# A minibinder for a Cytophagales acyl-CoA thioesterase

A loop glycine, with no side chain to shield its backbone, marked the binding site on this acyl-CoA thioesterase from Cytophagales. Helices on either side supplied most of the remaining surface.

Target sequence: MYSSDVHIRVRYAETDQMGYVYHGNFAAYFEVARTEAFRYLGISYKELEAEGVGMPVGELRVKYRRPARYDDLLRVRMLLRQMPEGSRVLFEYEIYNEADELLTEGSTLMVFVNSSTGRPTAIPQHVLESIRPYFS

Starting minibinder, 93 residues: PPMTLEHLEKLKASAKKYLAKEPEFLRQMAALLRALARVMESGGGGDSADSAEFEAAMDELKAAIERQPKSPALSFVKTGARMVERVYEDLRR

Structure prediction before any mutation:
């Protein structure tokens, strides 16, 4: 299994009048965690794009357990529980507050695509090889 | 979780397989991975001789990348180099 944590301070602009994080902003928090987790593996989205490979979100799921509030310091964890195969990668997420309470769970099913055609394509070998050391 | 010596051995095996037809990249990547292993075994830390050897090996790999901008192995080598560099940076914190 591979996992990676980032910390995000909730900004006022991300919250509603009650000071709760607007539900749509959790997708952006997941993206930050996913991007940094891949960067740690040496995988650059910019270079994937330059290779003609995109990775759009095919499916997003979110379970909201407790609200996140303005000025909370969130610990956003990305988990890759299974070695990816084919063209798809399931990323899972957990968001905790400073008290280590689980606020939010989620997942994104990402699909590797050929950017010029939009069709699914095999996960690039250099991506698979960077992930493989964390799996048996 | 941070990279372990076992993870590093798997990366070495991948490099041997993927770079079999790229002798300069294979040599430089192998040297870099050996130098990282020594830093990991010493527990990391500041300006040690192991850290200096790692940094020199990284510079040599980056120079090899610049000499071969059209190599079919370039994505693999760049990805591996960035991954190893981040592990090294974490060990020094």
């Amino acid at each position: 299994m591979y996992s990676s944590d980032v910390h995000i301070r909730v900004r006022y602009a991300e919250t509603d009048q009650m000071g709760y994080v607007y539900h749509g902003n959790f997708a952006a928090y997941f993206e930050v965690a996913r991007t940094e987790a891949f960067r740690y593996l040496g995988i650059s989205y910019k270079e994937l794009e330059a290779e003609g490979v995109g990775m759009p979100v095919g499916e997003l799921r979110v379970k909201y357990r407790r609200p996140a509030r303005y000025d909370d310091l969130l610990r956003v964890r990305m988990l890759l529980r299974q070695m990816p195969e084919g063209s798809r990668v399931l990323f899972e997420y957990e968001i905790y507050n400073e008290a280590d309470e689980l606020l939010t769970e989620g997942s994104t099913l990402m699909v590797f695509v050929n950017s010029s055609t939009g069709r699914p394509t095999a996960i690039p070998q250099h991506v698979l090889e960077s992930i493989r050391p964390y799996f048996s | 979780p941070p990279m372990t010596l076992e993870h590093l051995e798997k990366l070495k095996a991948s490099a041997k397989k993927y770079l079999a037809k790229e002798p300069e990249f294979l040599r430089q990547m192998a040297a870099l991975l050996r130098a990282l292993a020594r830093v990991m075994e010493s527990g990391g830390g500041g300006d040690s001789a192991d850290s200096a050897e790692f940094e020199a090996a990284m510079d040599e790999l980056k120079a090899a990348i610049e000499r071969q901008p059209k190599s079919p192995a370039l994505s693999f080598v760049k990805t591996g180099a960035r991954m190893v560099e981040r592990v090294y940076e974490d060990l020094r914190r």

Binder helix 4 lay across that glycine, target G42, while helix 1 ran along the target's C-terminal stretch. Nothing was measured: all structures and outcomes here are computed predictions. Each mutant was made from the best design so far, called the reference, and compared with it.

## K78N

Binder K78, on helix 4, only grazed target E47. The K78N mutant showed much poorer predicted binding and could not be placed reliably on the target. So faint a contact does not explain the loss, although the lysine's charge may have mattered near the glutamate.

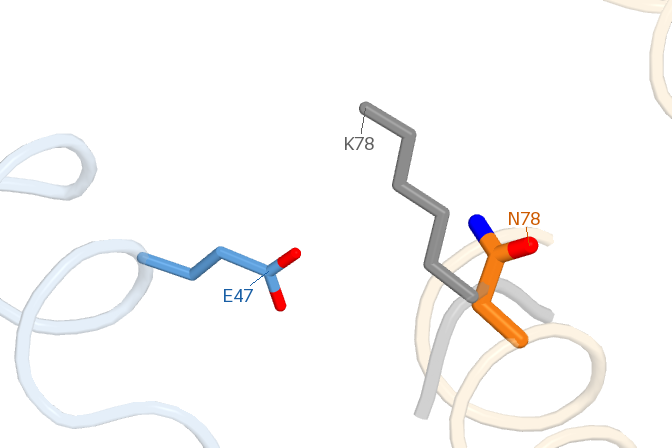
K78N beside target E47, with the old side chain in gray, the new one in orange and the target in blue. Only one of the repeated predictions is pictured each time, with dashes for its possible hydrogen bonds; the text counts only contacts that most of the models share.

## R86F

Binder R86, on helix 4, lay against target R39 and Y40 and hydrogen-bonded to the R39 backbone, despite their like charges. With phenylalanine there, the binder was predicted to bind far more weakly than the reference. Its position became uncertain, perhaps because the ring lacks arginine's hydrogen bond donors.

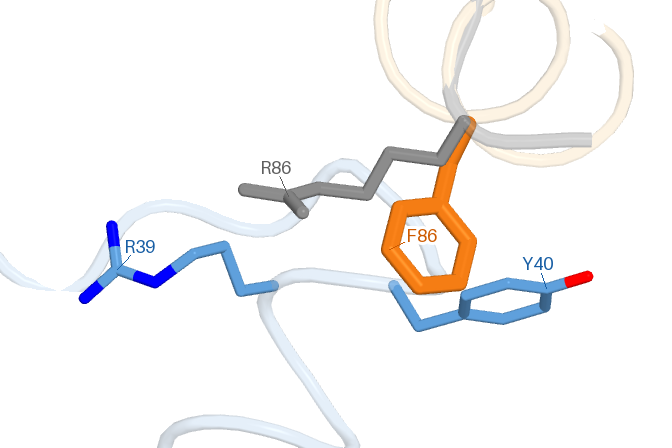
R86F overlaid on the reference pose, with target R39 and Y40.

## T79N+M83L

On binder helix 4, T79 touched target G42 and hydrogen-bonded to H126, while M83 rested on target L41 and S130. By the model's reckoning, T79N+M83L was a weaker binder than the reference. No dependable pose emerged, and either mutation could have been responsible.

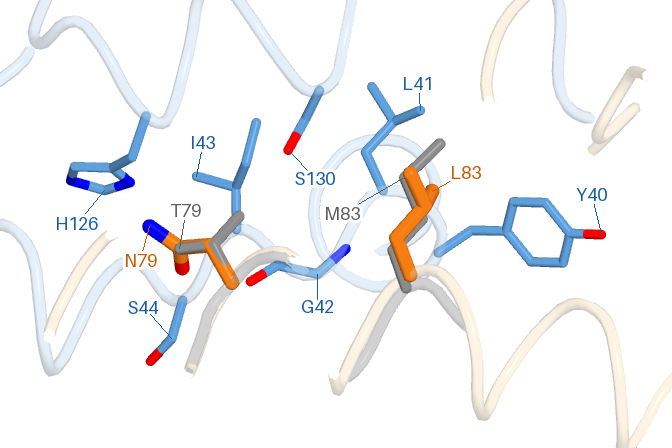
T79N+M83L overlaid on the reference pose, near target L41, G42, H126 and S130.

## P1Q+R34A

The binder's N-terminal P1 sat against target S3, and its R34, on helix 2, had no lasting target contact. The P1Q+R34A mutant showed better predicted binding and became the reference. Q1 hydrogen-bonded to the backbone of target M1 and made a main-chain hydrogen bond with that of S3. Removing proline's ring may have freed the terminus to pair this way, but an indirect effect of R34A could not be excluded.

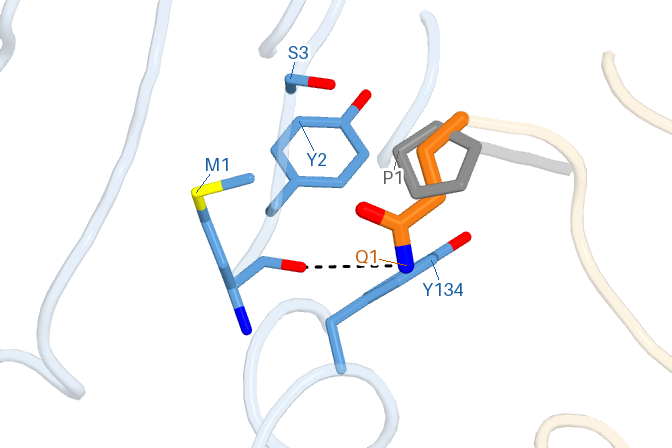
P1Q with target M1, Y2, S3 and Y134.

## K10Q+L11A

K10 and L11, on binder helix 1, both leaned on target P133. The double mutant was predicted to bind more weakly than the reference and was dropped. Q10 touched target P133 and S136, but A11 made no stable contact, and binder M83 lost touch with target S130. Alanine was probably too short to reach the proline, though its effect was not isolated.

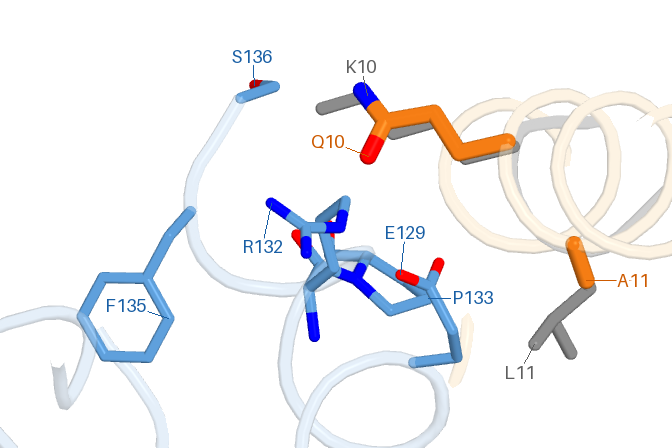
K10Q+L11A with target E129, R132, P133, F135 and S136.

## M3V+S75Q

Binder loop residue M3 brushed target Y134, while S75, on helix 4, hydrogen-bonded to target E51 and touched H126. The model rated M3V+S75Q a weaker binder than the reference and gave it no clear placement. Glutamine may have been too long for the serine's niche, but M3V could also have contributed.

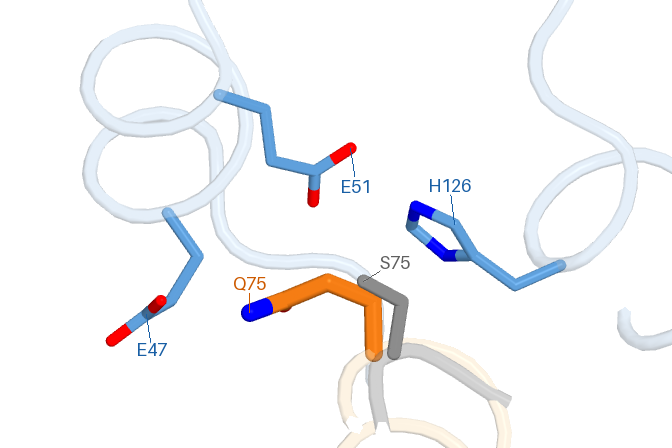
S75Q with target E47, E51 and H126.

## T79Y

Binder T79 sat against target G42 and H126 and hydrogen-bonded to the histidine. The T79Y mutant showed far poorer predicted binding, with no trustworthy pose. A tyrosine ring probably could not fit where helix 4 passed so close to the target backbone.

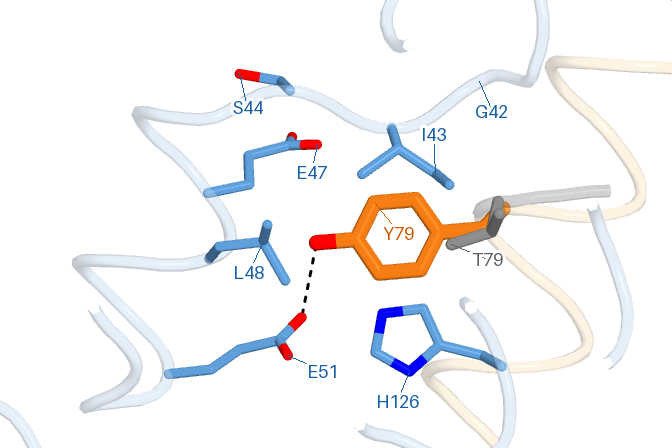
T79Y among target residues including G42, I43, E47 and H126.

## S75L+R82L

Binder S75 hydrogen-bonded to target E51 and touched H126. Two turns along helix 4, R82 covered target G42, hydrogen-bonded to its backbone and formed a salt bridge with E47. With leucine at both positions, the binder was expected to bind much more weakly than the reference. No settled complex was found. Leucine side chains can make none of those polar bonds, a plausible cause at either position.

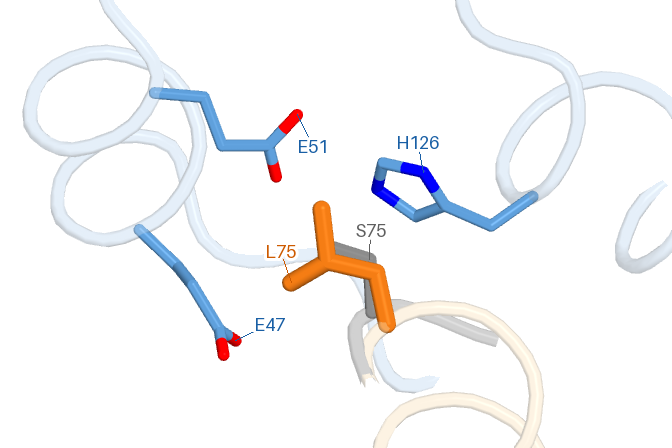
S75L with target E47, E51 and H126.

## R86D

This mutation reversed the charge of binder R86, which touched target R39 and Y40 and hydrogen-bonded to the R39 backbone. By the model's reckoning, R86D was a far weaker binder than the reference, and its placement was unreliable. An acid might seem suited to target R39, but aspartate may have lacked the necessary reach and hydrogen bond donors.

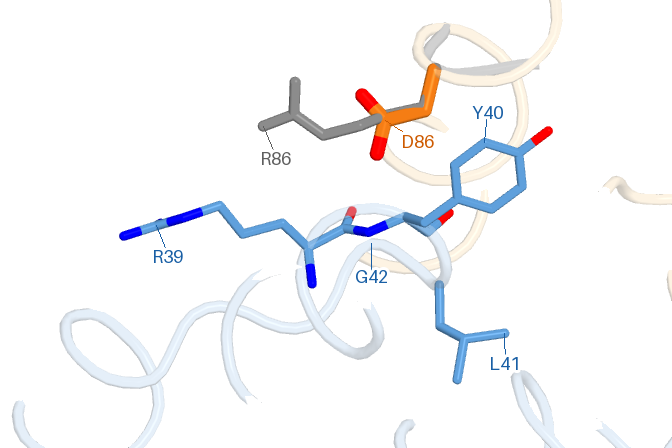
R86D overlaid on the reference pose, with target R39 through G42.

## Q1E+R82M

Binder Q1 hydrogen-bonded to the target backbone at M1 and S3, and binder R82 engaged target G42 and E47. The Q1E+R82M mutant showed much poorer computed binding and no well-defined pose. Methionine keeps much of arginine's length without its charged tip, which may explain the loss, although the added acid at the terminus could share the blame.

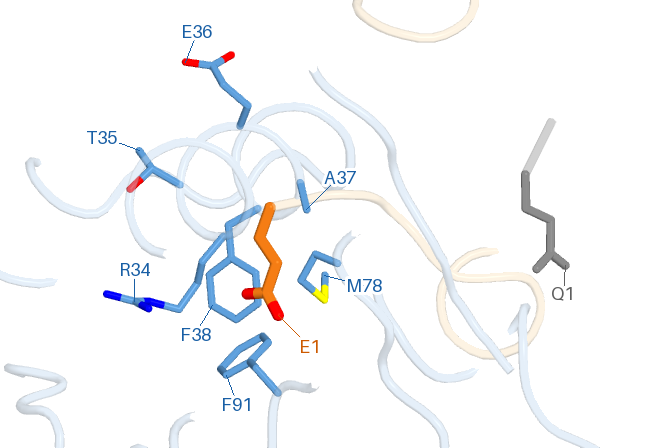
Q1E overlaid on the reference pose, with target R34 through F38, M78 and F91.

## R86L

Leucine replaced binder R86, the neighbor of target R39 and Y40. This binder was predicted to bind far more weakly than the reference, and its contacts could not be established. A hydrophobic, helix-friendly side chain was apparently not enough here.

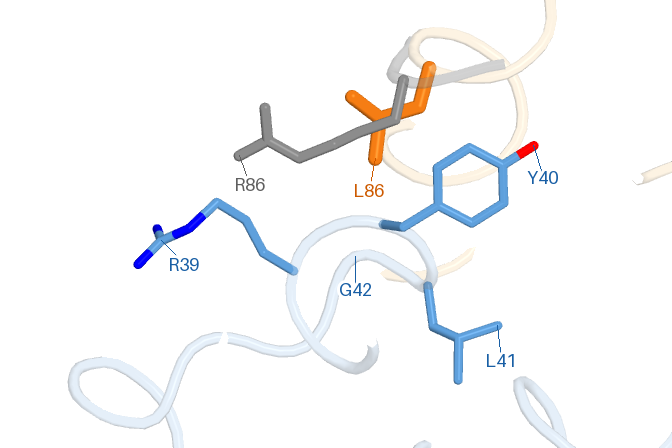
R86L with target R39, Y40, L41 and G42.

## H7F+T79S

Binder H7, on helix 1, rested on target P133 and Y134, while binder T79 touched target G42 and H126 and hydrogen-bonded to the latter. The model judged H7F+T79S a much weaker binder than the reference and could not position it with confidence. Serine keeps the hydroxyl, so the cause may have been threonine's missing methyl group, the loss of histidine's polarity, or both.

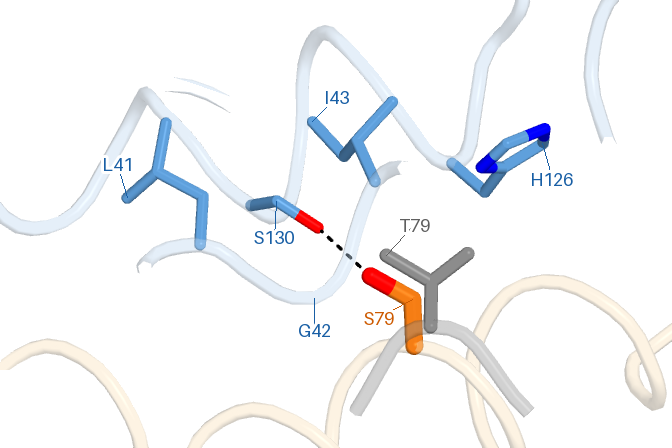
T79S with target L41, G42, I43, H126 and S130.

## R86W

Tryptophan took the place of binder R86 against target Y40 and the backbone of R39. The R86W mutant showed far poorer predicted binding, without a reliable pose. Tryptophan is large and can donate a hydrogen bond, which suggests that arginine's charge or flexibility also mattered.

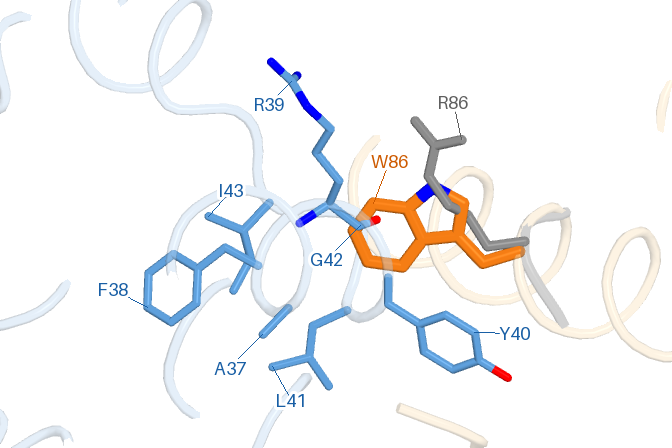
R86W overlaid on the reference pose, with target A37 through I43.

## R82F+D90N

Binder R82 bridged the target's G42 backbone and E47, and D90, further along helix 4, touched and hydrogen-bonded to target Y40. The double mutant was computed to bind much more weakly than the reference, and its orientation was unresolved. Each mutation removed a charged hydrogen-bonding group, so either could account for the result.

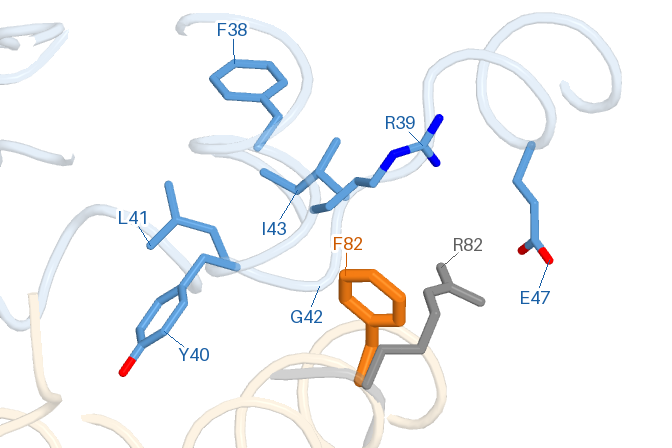
R82F overlaid on the reference pose, with target F38 through I43 and E47.

## A30M+F76L

Binder A30, on helix 2, had no persistent target contact, whereas F76, on helix 4, lay against target H126 and E129. By the model's reckoning, A30M+F76L was a stronger binder than the reference, and both mutations were carried forward. L76 kept the same partners, M30 stayed out of the interface, and binder R86 lost its packing and hydrogen bond with target R39. These contacts do not explain the gain, and neither mutation was tried alone.

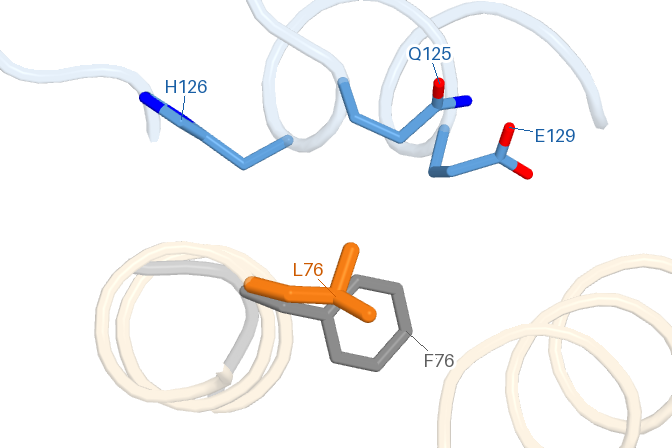
F76L with target Q125, H126 and E129.

## R86M

In the new reference, binder R86 touched only target Y40. The R86M mutant showed much poorer predicted binding and no dependable placement. Since the reference already lacked the bond to target R39, losing it could not be the general explanation. Arginine's charged tip, absent from every replacement, seemed to matter beyond any single contact.

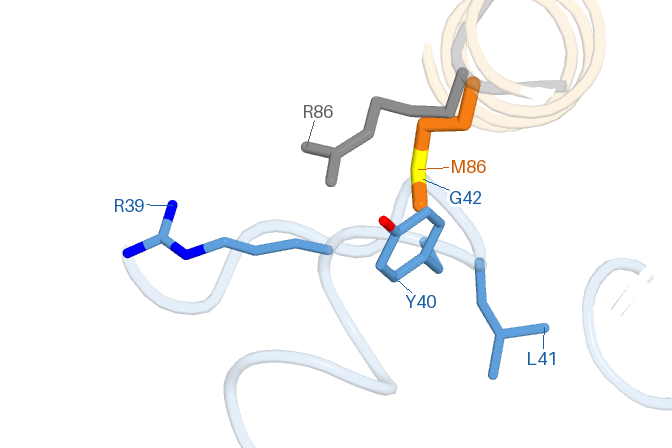
R86M overlaid on the reference pose, with target R39 through G42.

## M83H

Binder M83 nestled among target L41, S130 and Y134. With histidine there, the binder was predicted to bind far more strongly than the reference and took its place. H83 stayed against L41 and Y134 and added a hydrogen bond to Y134. Further along, binder V87 and D90 came to rest on target Y40, with D90 hydrogen-bonding to it again. A compact ring that can both pack and hydrogen-bond probably suited this partly polar patch and seated helix 4 better.

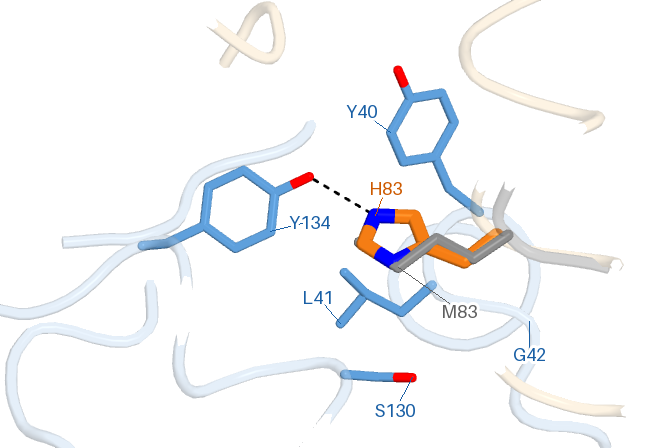
M83H with target Y40, L41, G42, S130 and Y134.

## H83Q

Binder H83 touched target L41 and Y134 and hydrogen-bonded to the tyrosine. The model rated H83Q a weaker binder than the reference, so histidine stayed. Q83 touched target L41 and S130 and hydrogen-bonded to the S130 backbone, while binder V87 and D90 lost their packing against target Y40. Polarity alone seemed insufficient without the ring or its link to Y134.

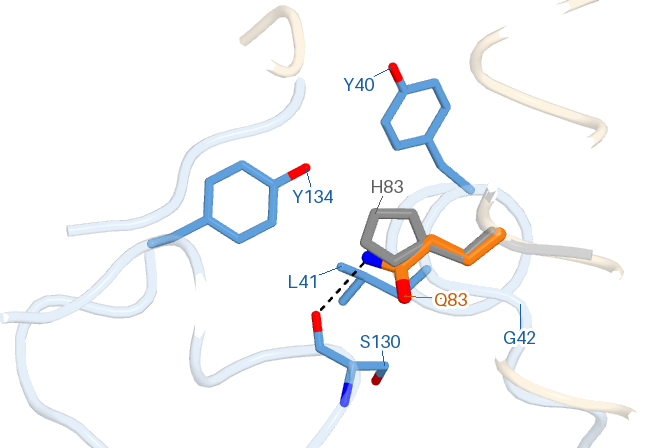
H83Q with target Y40, L41, G42, S130 and Y134.

## Q1S+K78Y

Binder Q1 now only skimmed target S3 and Y134, and binder K78 just reached target E47. The Q1S+K78Y mutant showed far poorer predicted binding, with an uncertain pose. Those light contacts do not account for it. The result echoed K78N and was consistent with a role for the lysine's charge, though Q1S may have contributed.

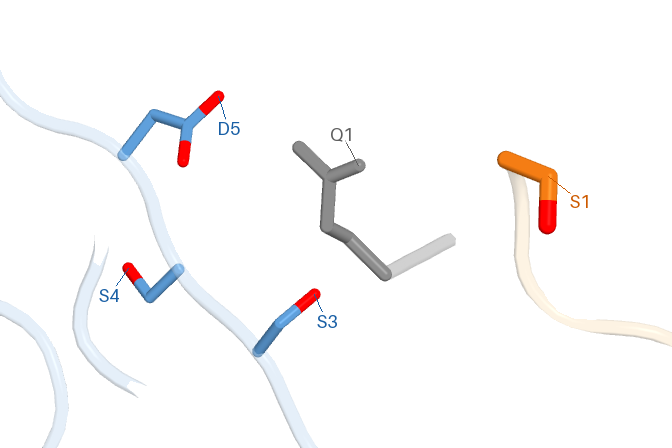
Q1S overlaid on the reference pose, with target S3, S4 and D5.

## P1Q+A30M+R34A+F76L+M83H

The best design carried these five mutations. It was predicted to bind far better than the start, and its interface was modelled with confidence.

Final sequence: QPMTLEHLEKLKASAKKYLAKEPEFLRQMMALLAALARVMESGGGGDSADSAEFEAAMDELKAAIERQPKSPALSLVKTGARHVERVYEDLRR

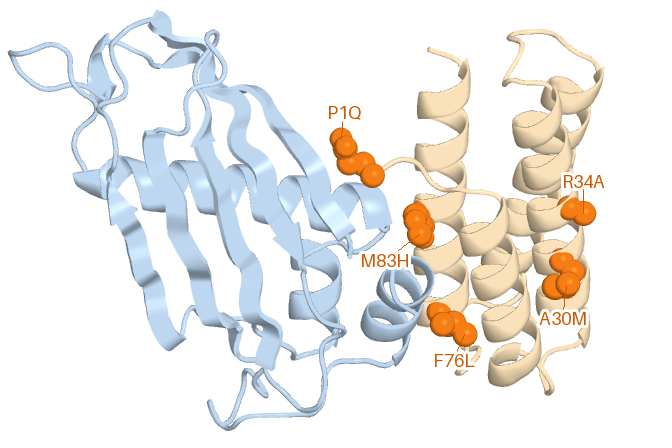
The final complex, with the target in pale blue, the binder in pale orange and side chains that differ from the start as orange spheres.

## What this target wants from a binder

The predictions favored a largely polar face on binder helix 4. Small hydroxyl side chains suited positions 75 and 79, where serine hydrogen-bonded to target E51 and threonine to H126. Arginine at 82 spanned the target's G42 backbone and E47. Positions 75 and 82 were changed only in double mutants, so the evidence for each was less direct.

The clearest predicted gain came from histidine at binder position 83, against target L41 and Y134, where it outperformed methionine and glutamine. Position 86 favored arginine over every alternative tried, despite the like charge of target R39, and it joined binder V87 and D90 around target Y40. Leucine served at position 76, against target H126 and E129, though its own contribution was unresolved.

On helix 1, the favored design gathered H7, K10 and L11 around target P133, while binder S14 and Y18 hydrogen-bonded to target E129 and Q125, respectively.

The predictions argued against a bulky ring at binder position 79, hydrophobic replacements for either arginine, and an acid at 86. They also favored keeping binder K78, however slight its contact appeared.